# Side-chain replacements in a minibinder against a SipL SPOCS domain

The target site, on a SipL SPOCS domain-containing protein from a Clostridiales bacterium, posed a mixed chemical problem. Nonpolar side chains lay beside charged residues and backbone groups, so a binder had to cover oily surface without stranding polar partners. All structures and binding changes described here were computed, and none was measured in the laboratory.

Target sequence: MSRYVPVEGIVTDIEPVHTGDGRNEDCCTLIFTVRTENRNVVNFIIDNNTYFIDHVSIKLGDSIVAFYDSTLFTILIYPPQYKAIVVMRLTRNCSVKVIDIGPGLVSTDGSVRLDISEKTKIITRNSQIFPCDIENHTAAIVYTKSTRSYPAIIMPNEIIILCN

Starting binder (86 residues): NKKELLRNAALQLRIFKHLQKKNGGKDFKVVFNDGGESTQVKSLKEFLKFLKKILKKNGIDVPDDDDDDDDETFLEFLKEFPKKFR

A model of the two together, with the target as the first chain:
């Protein structure tokens, strides 16, 4: 099972986190309620560490994919409450994965190998050129082409080094 | 990774408080999963004890006293640590 787990669905509600600490509620942390195709509901916690592909603003009714880290301890409740690491608004042509990049540009779980070209943008979460070795970093991989092999060879359009 | 553990503990506390507020400000029962083991907690006080336990198990020195003032100290500890490790 991959560490970073995608959930696809439609955003049906957006609300701030309410802690009951007083009149100055921190609206910098949001909850996206996402309805999946199987009529399941997932709540994603959105904070200042959540990376949004293309820095888009999400509105009610948008189709998205969001990733959470499955290794973190969590409250077991329905709907599940997951911290979103990466969110992408779904379009016709783009796919996304979140991986830990290992030696040889192979994900640490062995499922993906990156085939980087001169056209591949390698950037930080603020869209600045990432000038260092990308191995041993957690990254969002935006792509349109991959092979059906194992590992899947992904020819990315963008690699976003999350620096988390 | 002690930094990630502290961030997650703070997050789970914020989630618990959010859910508590939706439950009329009252305590409620939740099951908590840590690495395949499930623990049931029935209140905020029990939840805080469980968070302290997880943090201590992972080598993090937390304020731990059975006094009510220690719960407030632990809550401030969790709020301060995300700032400290930014």

The binder's first helix lay across the target, its strand paired with the backbone at target Thr74 and Leu76, and its second helix touched target Phe73. Every replacement was made in the binder, and each variant was compared with the baseline, the best design up to that point.

## Arg7 to Gln

Given Arg7 to Gln, the binder was predicted to bind no differently. This first-helix arginine had only grazed target Asn164, and glutamine found no steady partner, suggesting that the charge contributed little. The starting design remained the baseline.

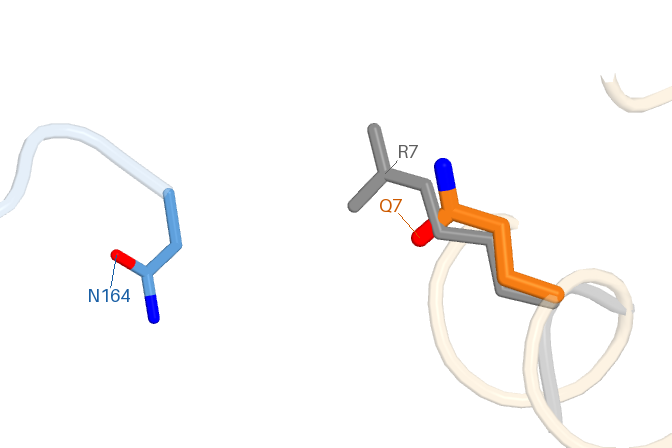
Arg7 to Gln near target Asn164, with the old side chain gray, the new one orange and the target blue. The close-ups each come from a single predicted structure, whose polar contacts are dashed; the text goes by what most predictions agree on, which may be fewer bonds.

## Phe32 to Lys

The predicted effect of Phe32 to Lys was essentially nil, and it was not retained. On the binder's strand, phenylalanine had covered target Phe73, Thr74 and Ile75, whereas lysine reached only Phe73. The original strand hydrogen bonds disappeared, but binder Lys29 paired with target Leu76 and binder Phe28 met target Ile75 and Ile77, which may have compensated.

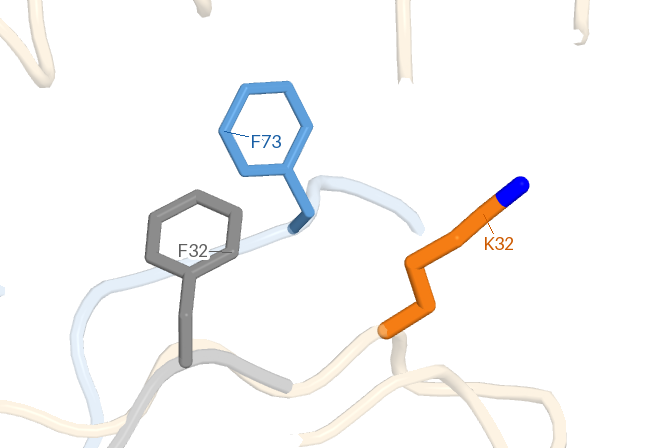
Phe32 to Lys beside target Phe73, with the old binder superposed on the new pose.

## Gln12 to Met, Lys21 to Arg and Val31 to Ala

This variant bound better in the prediction and became the baseline. Met12 gave up glutamine's hydrogen bonds to the target backbone but lay against target Phe73 and Ile75, plausibly suiting their nonpolar character. Arg21 added contact with target Thr19 while losing the salt bridge to target Glu25, and Ala31 loosened the strand's contact with target Leu76. The gain could not be assigned to any one replacement.

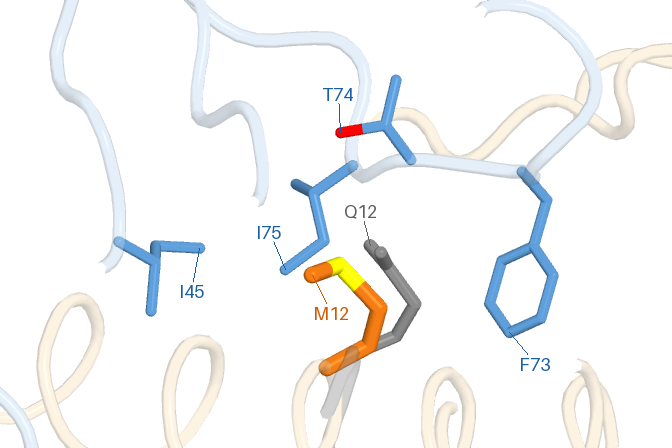
Gln12 to Met among target Ile45, Phe73, Thr74 and Ile75.

## Asn8 to Ser and Val30 to Leu

With Asn8 to Ser and Val30 to Leu, the binder was expected to bind far worse, and both were discarded. Asn8 had rested on target Leu72 and Phe73 and hydrogen-bonded to the Phe73 backbone, whereas the shorter serine scarcely reached either. Leu30 gained contact with target Ile75. Lost reach at position 8 was a plausible but unisolated cause.

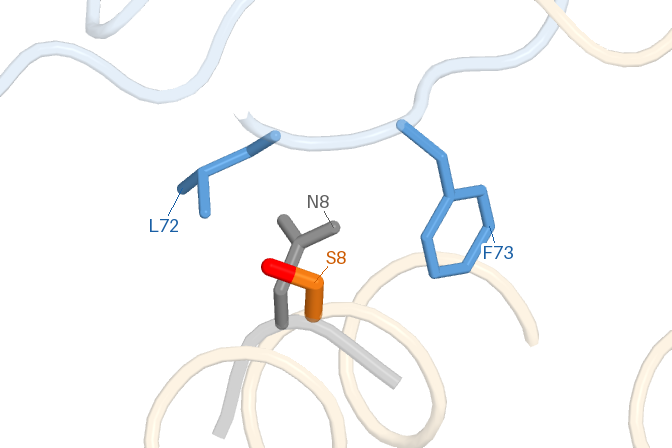
Asn8 to Ser beside target Leu72 and Phe73.

## Ile15 to Thr

Ile15 to Thr reduced predicted binding and was not kept. From the middle of the first helix, isoleucine had touched target Ile45, Ile75 and Gln81, while threonine held only Ile45. Binder Arg14 also lost polar links to target Glu25, Asp26 and Thr29. A smaller, hydroxyl-bearing side chain apparently suited this largely nonpolar patch less well.

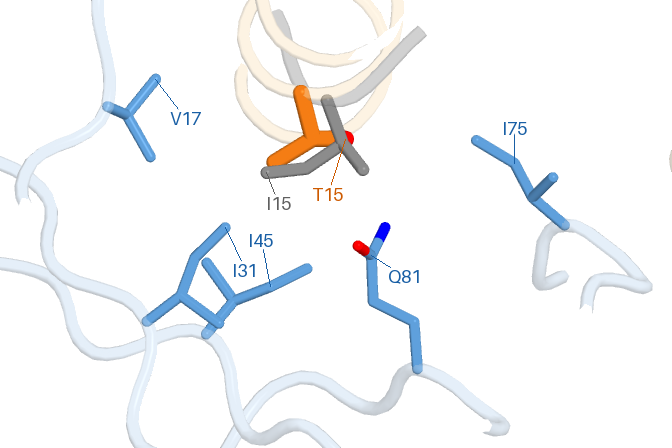
Ile15 to Thr among target Val17, Ile31, Ile45, Ile75 and Gln81.

## Leu11 to Met and Lys17 to Arg

The result for this pair was weaker modelled binding, so the baseline stood. Met11 kept leucine's contacts with target Ile45 and Lys83 and extended to Thr29 and Asp47. Arg17 stayed on target Thr19 but lost lysine's salt bridge to target Asp21. That loss may have mattered, although the two effects were not separated.

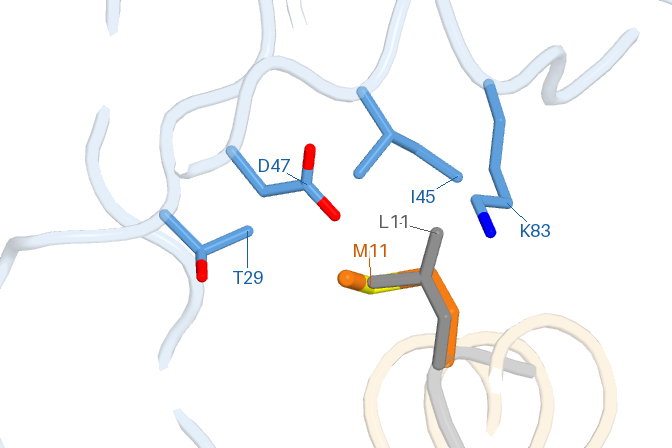
Leu11 to Met among target Thr29, Ile45, Asp47 and Lys83.

## Ala9 to Phe and Ala31 to Tyr

Given these two aromatic replacements, the binder was predicted to bind far worse, and neither was kept. Both alanines had made only glancing contacts. Phe9 now pressed on target Phe73, and Tyr31 touched target Leu76 and paired with its backbone. However, binder Asn8 lost its packing against target Leu72 and Phe73, suggesting that the added bulk disturbed the existing fit.

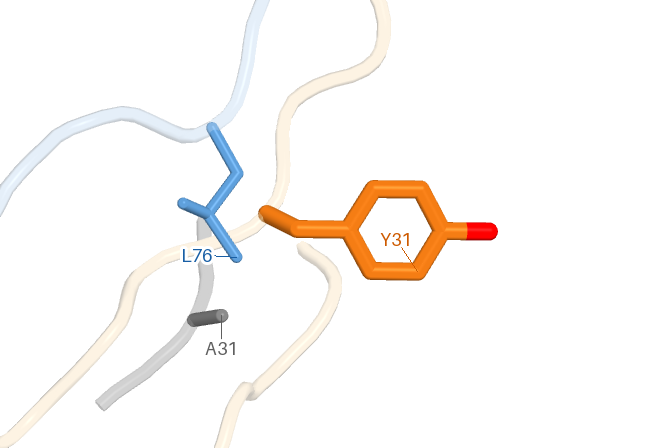
Ala31 to Tyr beside target Leu76.

## Leu5 to Tyr and Leu51 to Met

Together these replacements lowered predicted binding and were set aside. Both leucines, one from each of the first two helices, had touched target Phe73, as did their successors. Tyr5 also reached target Leu72 and hydrogen-bonded to the backbone of target Thr71. Farther away, binder Arg21 lost target Thr19 and Gly20, so the helix may have shifted.

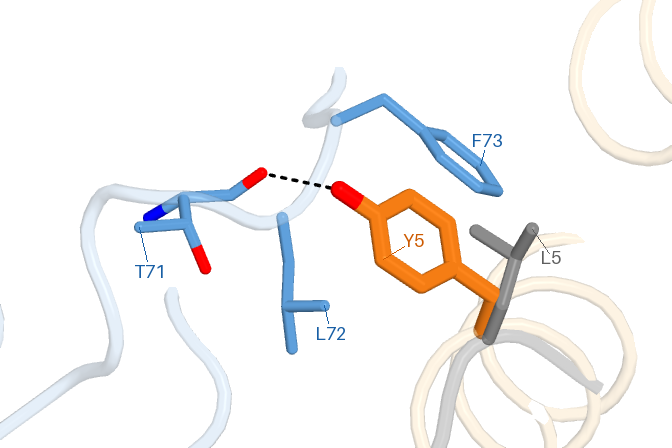
Leu5 to Tyr beside target Thr71, Leu72 and Phe73.

## Glu4 to Pro and Ile54 to Met

This variant bound worse in the model and was dropped. Glu4 had formed a salt bridge with target Arg3, though close to the like-charged target Asp69, and proline had no stable partner. Met54 preserved isoleucine's contact with target Phe73. Proline lacks a backbone amide hydrogen and may have altered the start of the helix, but its effect was not isolated.

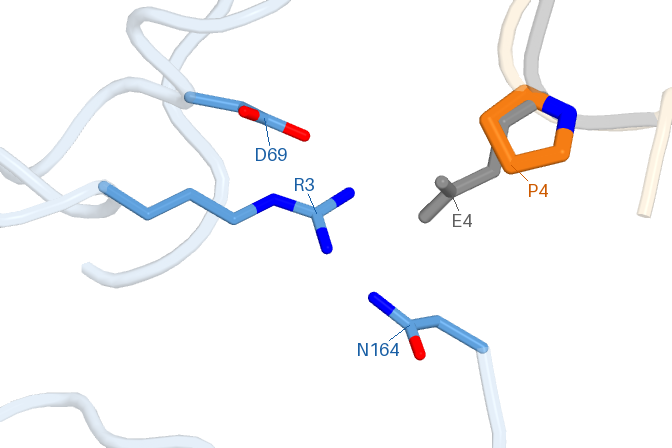
Glu4 to Pro near target Arg3, Asp69 and Asn164.

## Lys49 to Arg

With Lys49 to Arg, the binder was expected to bind about as well as before, and lysine was kept. Neither side chain made steady contact with the target, consistent with a neutral exchange of positive residues on the second helix.

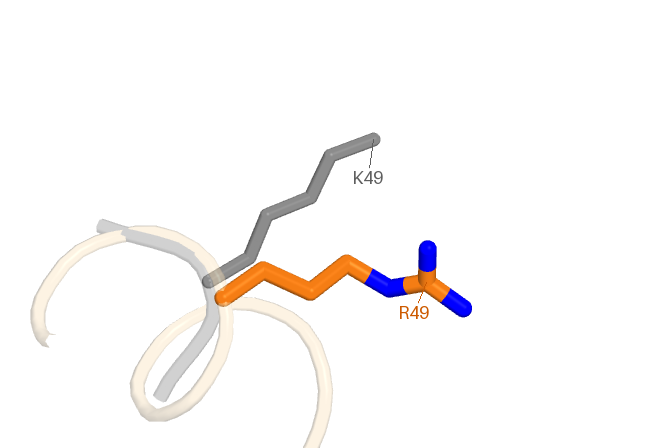
Lys49 to Arg, with no target residue close enough to be drawn.

## Leu11 to Ala and Phe47 to Pro

The predicted effect of this pair was reduced binding, leaving the baseline unchanged. Ala11 still touched target Ile45 and Lys83, and position 47 had no steady contact before or after. Elsewhere, binder Asn8 lost packing on target Phe73, and binder Lys17 lost its salt bridge to target Asp21. Proline might have distorted the second helix and acted indirectly.

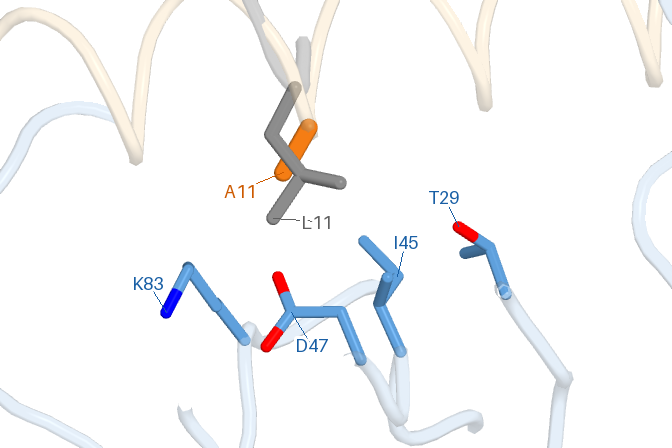
Leu11 to Ala among target Thr29, Ile45, Asp47 and Lys83.

## Leu19 to Met and Leu51 to Gln

The outcome here was much weaker predicted binding, and both replacements were rejected. Met19 maintained leucine's contact with target Ile77, but Gln51 no longer engaged target Phe73. A polar amide was probably a poor substitute for leucine beside that ring, although a contribution from Met19 could not be excluded.

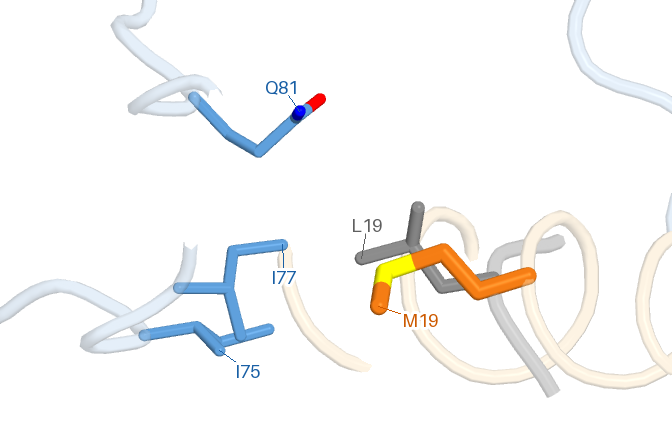
Leu19 to Met beside target Ile75, Ile77 and Gln81.

## Asn8 to His and His18 to Arg

Given Asn8 to His and His18 to Arg, the binder was predicted to bind better, and this variant became the baseline. His8 preserved asparagine's contacts with target Leu72 and Phe73, including the hydrogen bond to the backbone. Arg18 gave up a hydrogen bond to the backbone of target His18, stayed on target Val17 and Ile31, and added a salt bridge to target Glu15. Its long chain and charged tip seemed suited to this mixed surface, though the pair shared the credit.

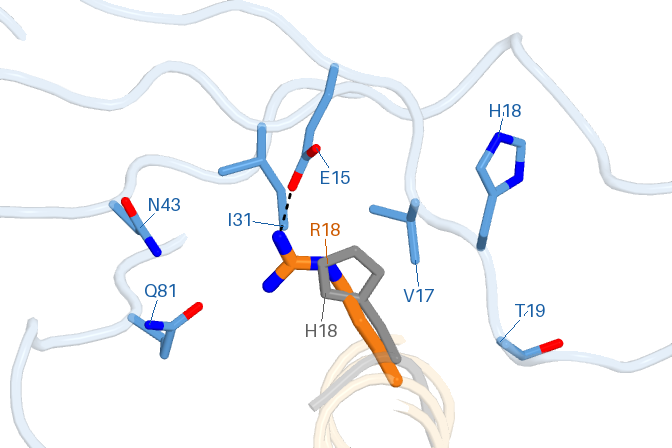
Binder His18 to Arg near target Glu15, Val17, His18 and Ile31.

## Arg18 to Ile, Phe32 to Trp and Ile54 to Leu

These replacements sharply reduced predicted binding and were not carried forward. Ile18 touched only target His18, forfeiting arginine's contacts with target Glu15, Val17 and Ile31. Trp32 kept target Phe73 but lost Ile75, and Leu54 remained on Phe73. The losses at position 18 offered the clearest explanation, without proving it.

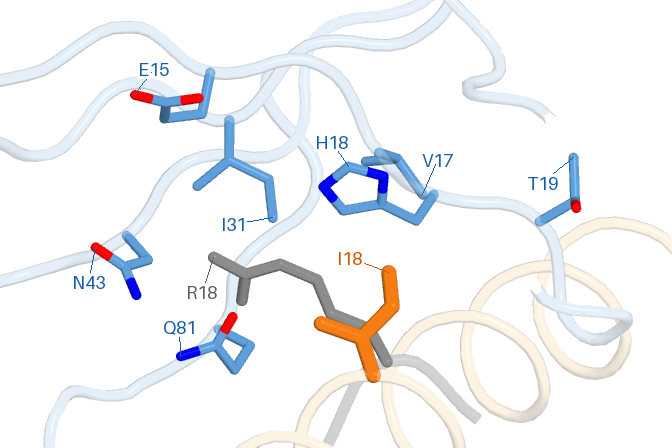
Arg18 to Ile near target Glu15, Val17, His18 and Ile31.

## Met12 to Gln, Arg14 to Lys and Phe32 to Lys

This combination bound worse in the prediction and was discarded. Gln12 still touched target Phe73. Lys14 kept arginine's contacts with target Thr19 and Thr29, adding Val17 and a salt bridge to Asp26. Lys32 largely withdrew from target Phe73 and Ile75, and binder Ala31 lost its backbone pairing with target Leu76. Because Phe32 to Lys alone had been neutral on the starting design, it could not simply be blamed.

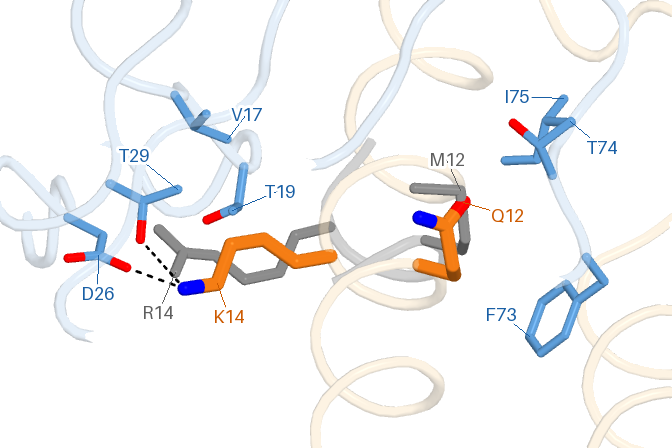
Arg14 to Lys and Met12 to Gln near target Val17, Thr19, Asp26, Thr29 and Phe73.

## Leu11 to Phe and Arg18 to Asp

With this pair, the binder was expected to bind worse, and the baseline was retained. Phe11 added target Tyr82 to leucine's contacts with Ile45 and Lys83. Asp18 kept none of arginine's partners, plausibly because it was short and carried the same charge as target Glu15. The two effects were not separated.

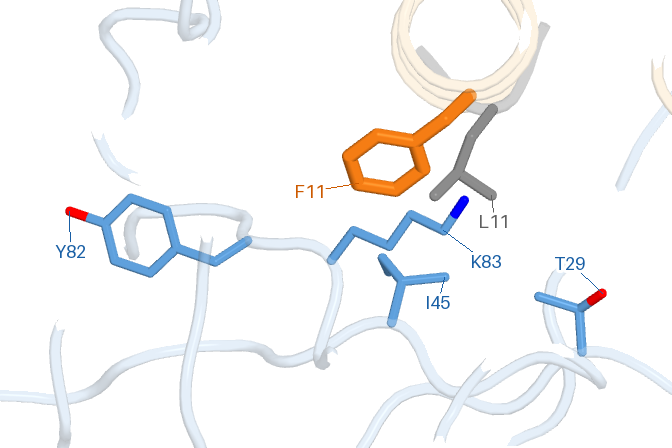
Leu11 to Phe among target Thr29, Ile45, Tyr82 and Lys83.

## Leu51 to Phe

Leu51 to Phe greatly reduced predicted binding and was rejected. Both side chains touched target Phe73, so the contacts did not explain the drop. Since the variants carrying Met51 and Gln51 had also fared worse, leucine's particular shape may have mattered.

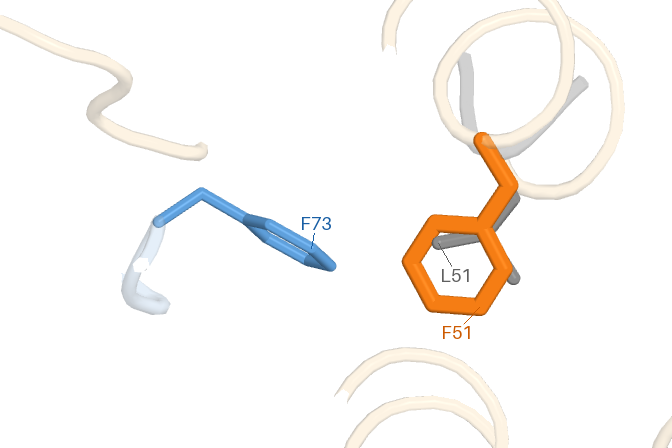
Leu51 to Phe beside target Phe73.

## Leu11 to Ala

The result for Leu11 to Ala alone was stronger predicted binding, and it became the baseline. Alanine kept target Lys83 and released Ile45. Binder Lys17 gained packing on target Asp21 and binder Arg18 hydrogen-bonded to the backbone of target Val17, although binder Glu4 lost its salt bridge to target Arg3. The small, helix-favoring residue may have let the helix settle differently. The earlier decline with Ala11 therefore probably reflected Pro47 or the different baseline.

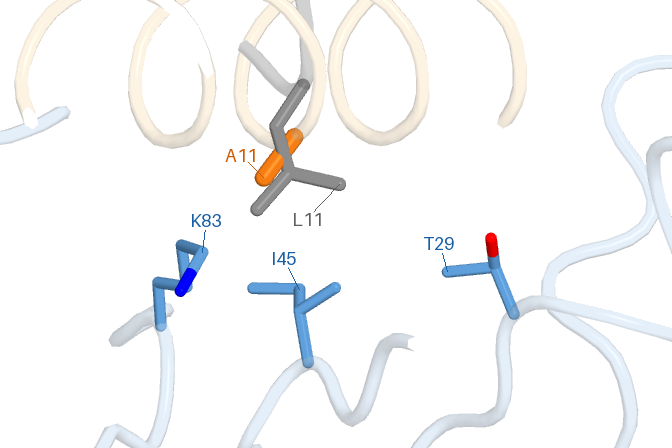
Leu11 to Ala near target Thr29, Ile45 and Lys83.

## What the predictions favored at this site

The best design carried Asn8 to His, Leu11 to Ala, Gln12 to Met, His18 to Arg, Lys21 to Arg and Val31 to Ala. It was predicted to bind far better than the starting design, with a confidently modelled interface.

Final binder: NKKELLRHAAAMLRIFKRLQRKNGGKDFKVAFNDGGESTQVKSLKEFLKFLKKILKKNGIDVPDDDDDDDDETFLEFLKEFPKKFR

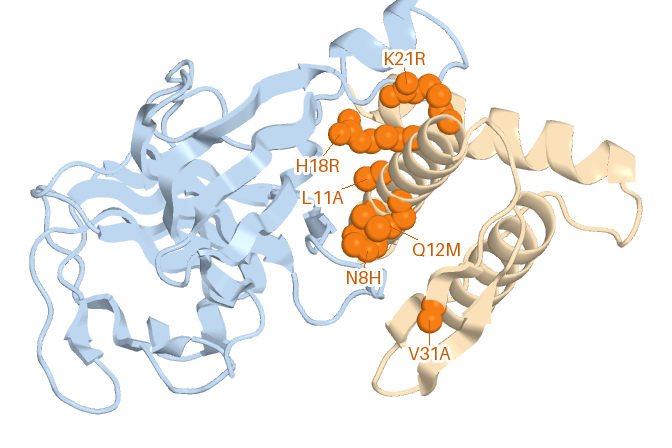
The final complex, with the target pale blue, the binder pale orange and side chains differing from the start as orange spheres.

The predictions favored a largely nonpolar enclosure of target Phe73, built from binder Leu5, Met12, Phe50, Leu51 and Ile54, with binder His8 hydrogen-bonding to its backbone. Binder Phe32 also contributed but appeared less essential, on a strand that paired with target Thr74 and Leu76. Along the first helix, the favored pattern was a small residue at 11, nonpolar Ile15 against target Ile45, and Leu19 against target Ile77. Positive side chains suited the acidic edge, with binder Lys17 at target Asp21 and binder Arg18 at target Glu15.

The clearest replacements to avoid, by prediction, were threonine at binder position 15 and phenylalanine at 51. Evidence from combined replacements also argued against serine at 8, short or acidic residues at 18, a polar residue at 51, paired aromatics at 9 and 31, and helical prolines. Added contacts alone did not reliably improve predicted binding.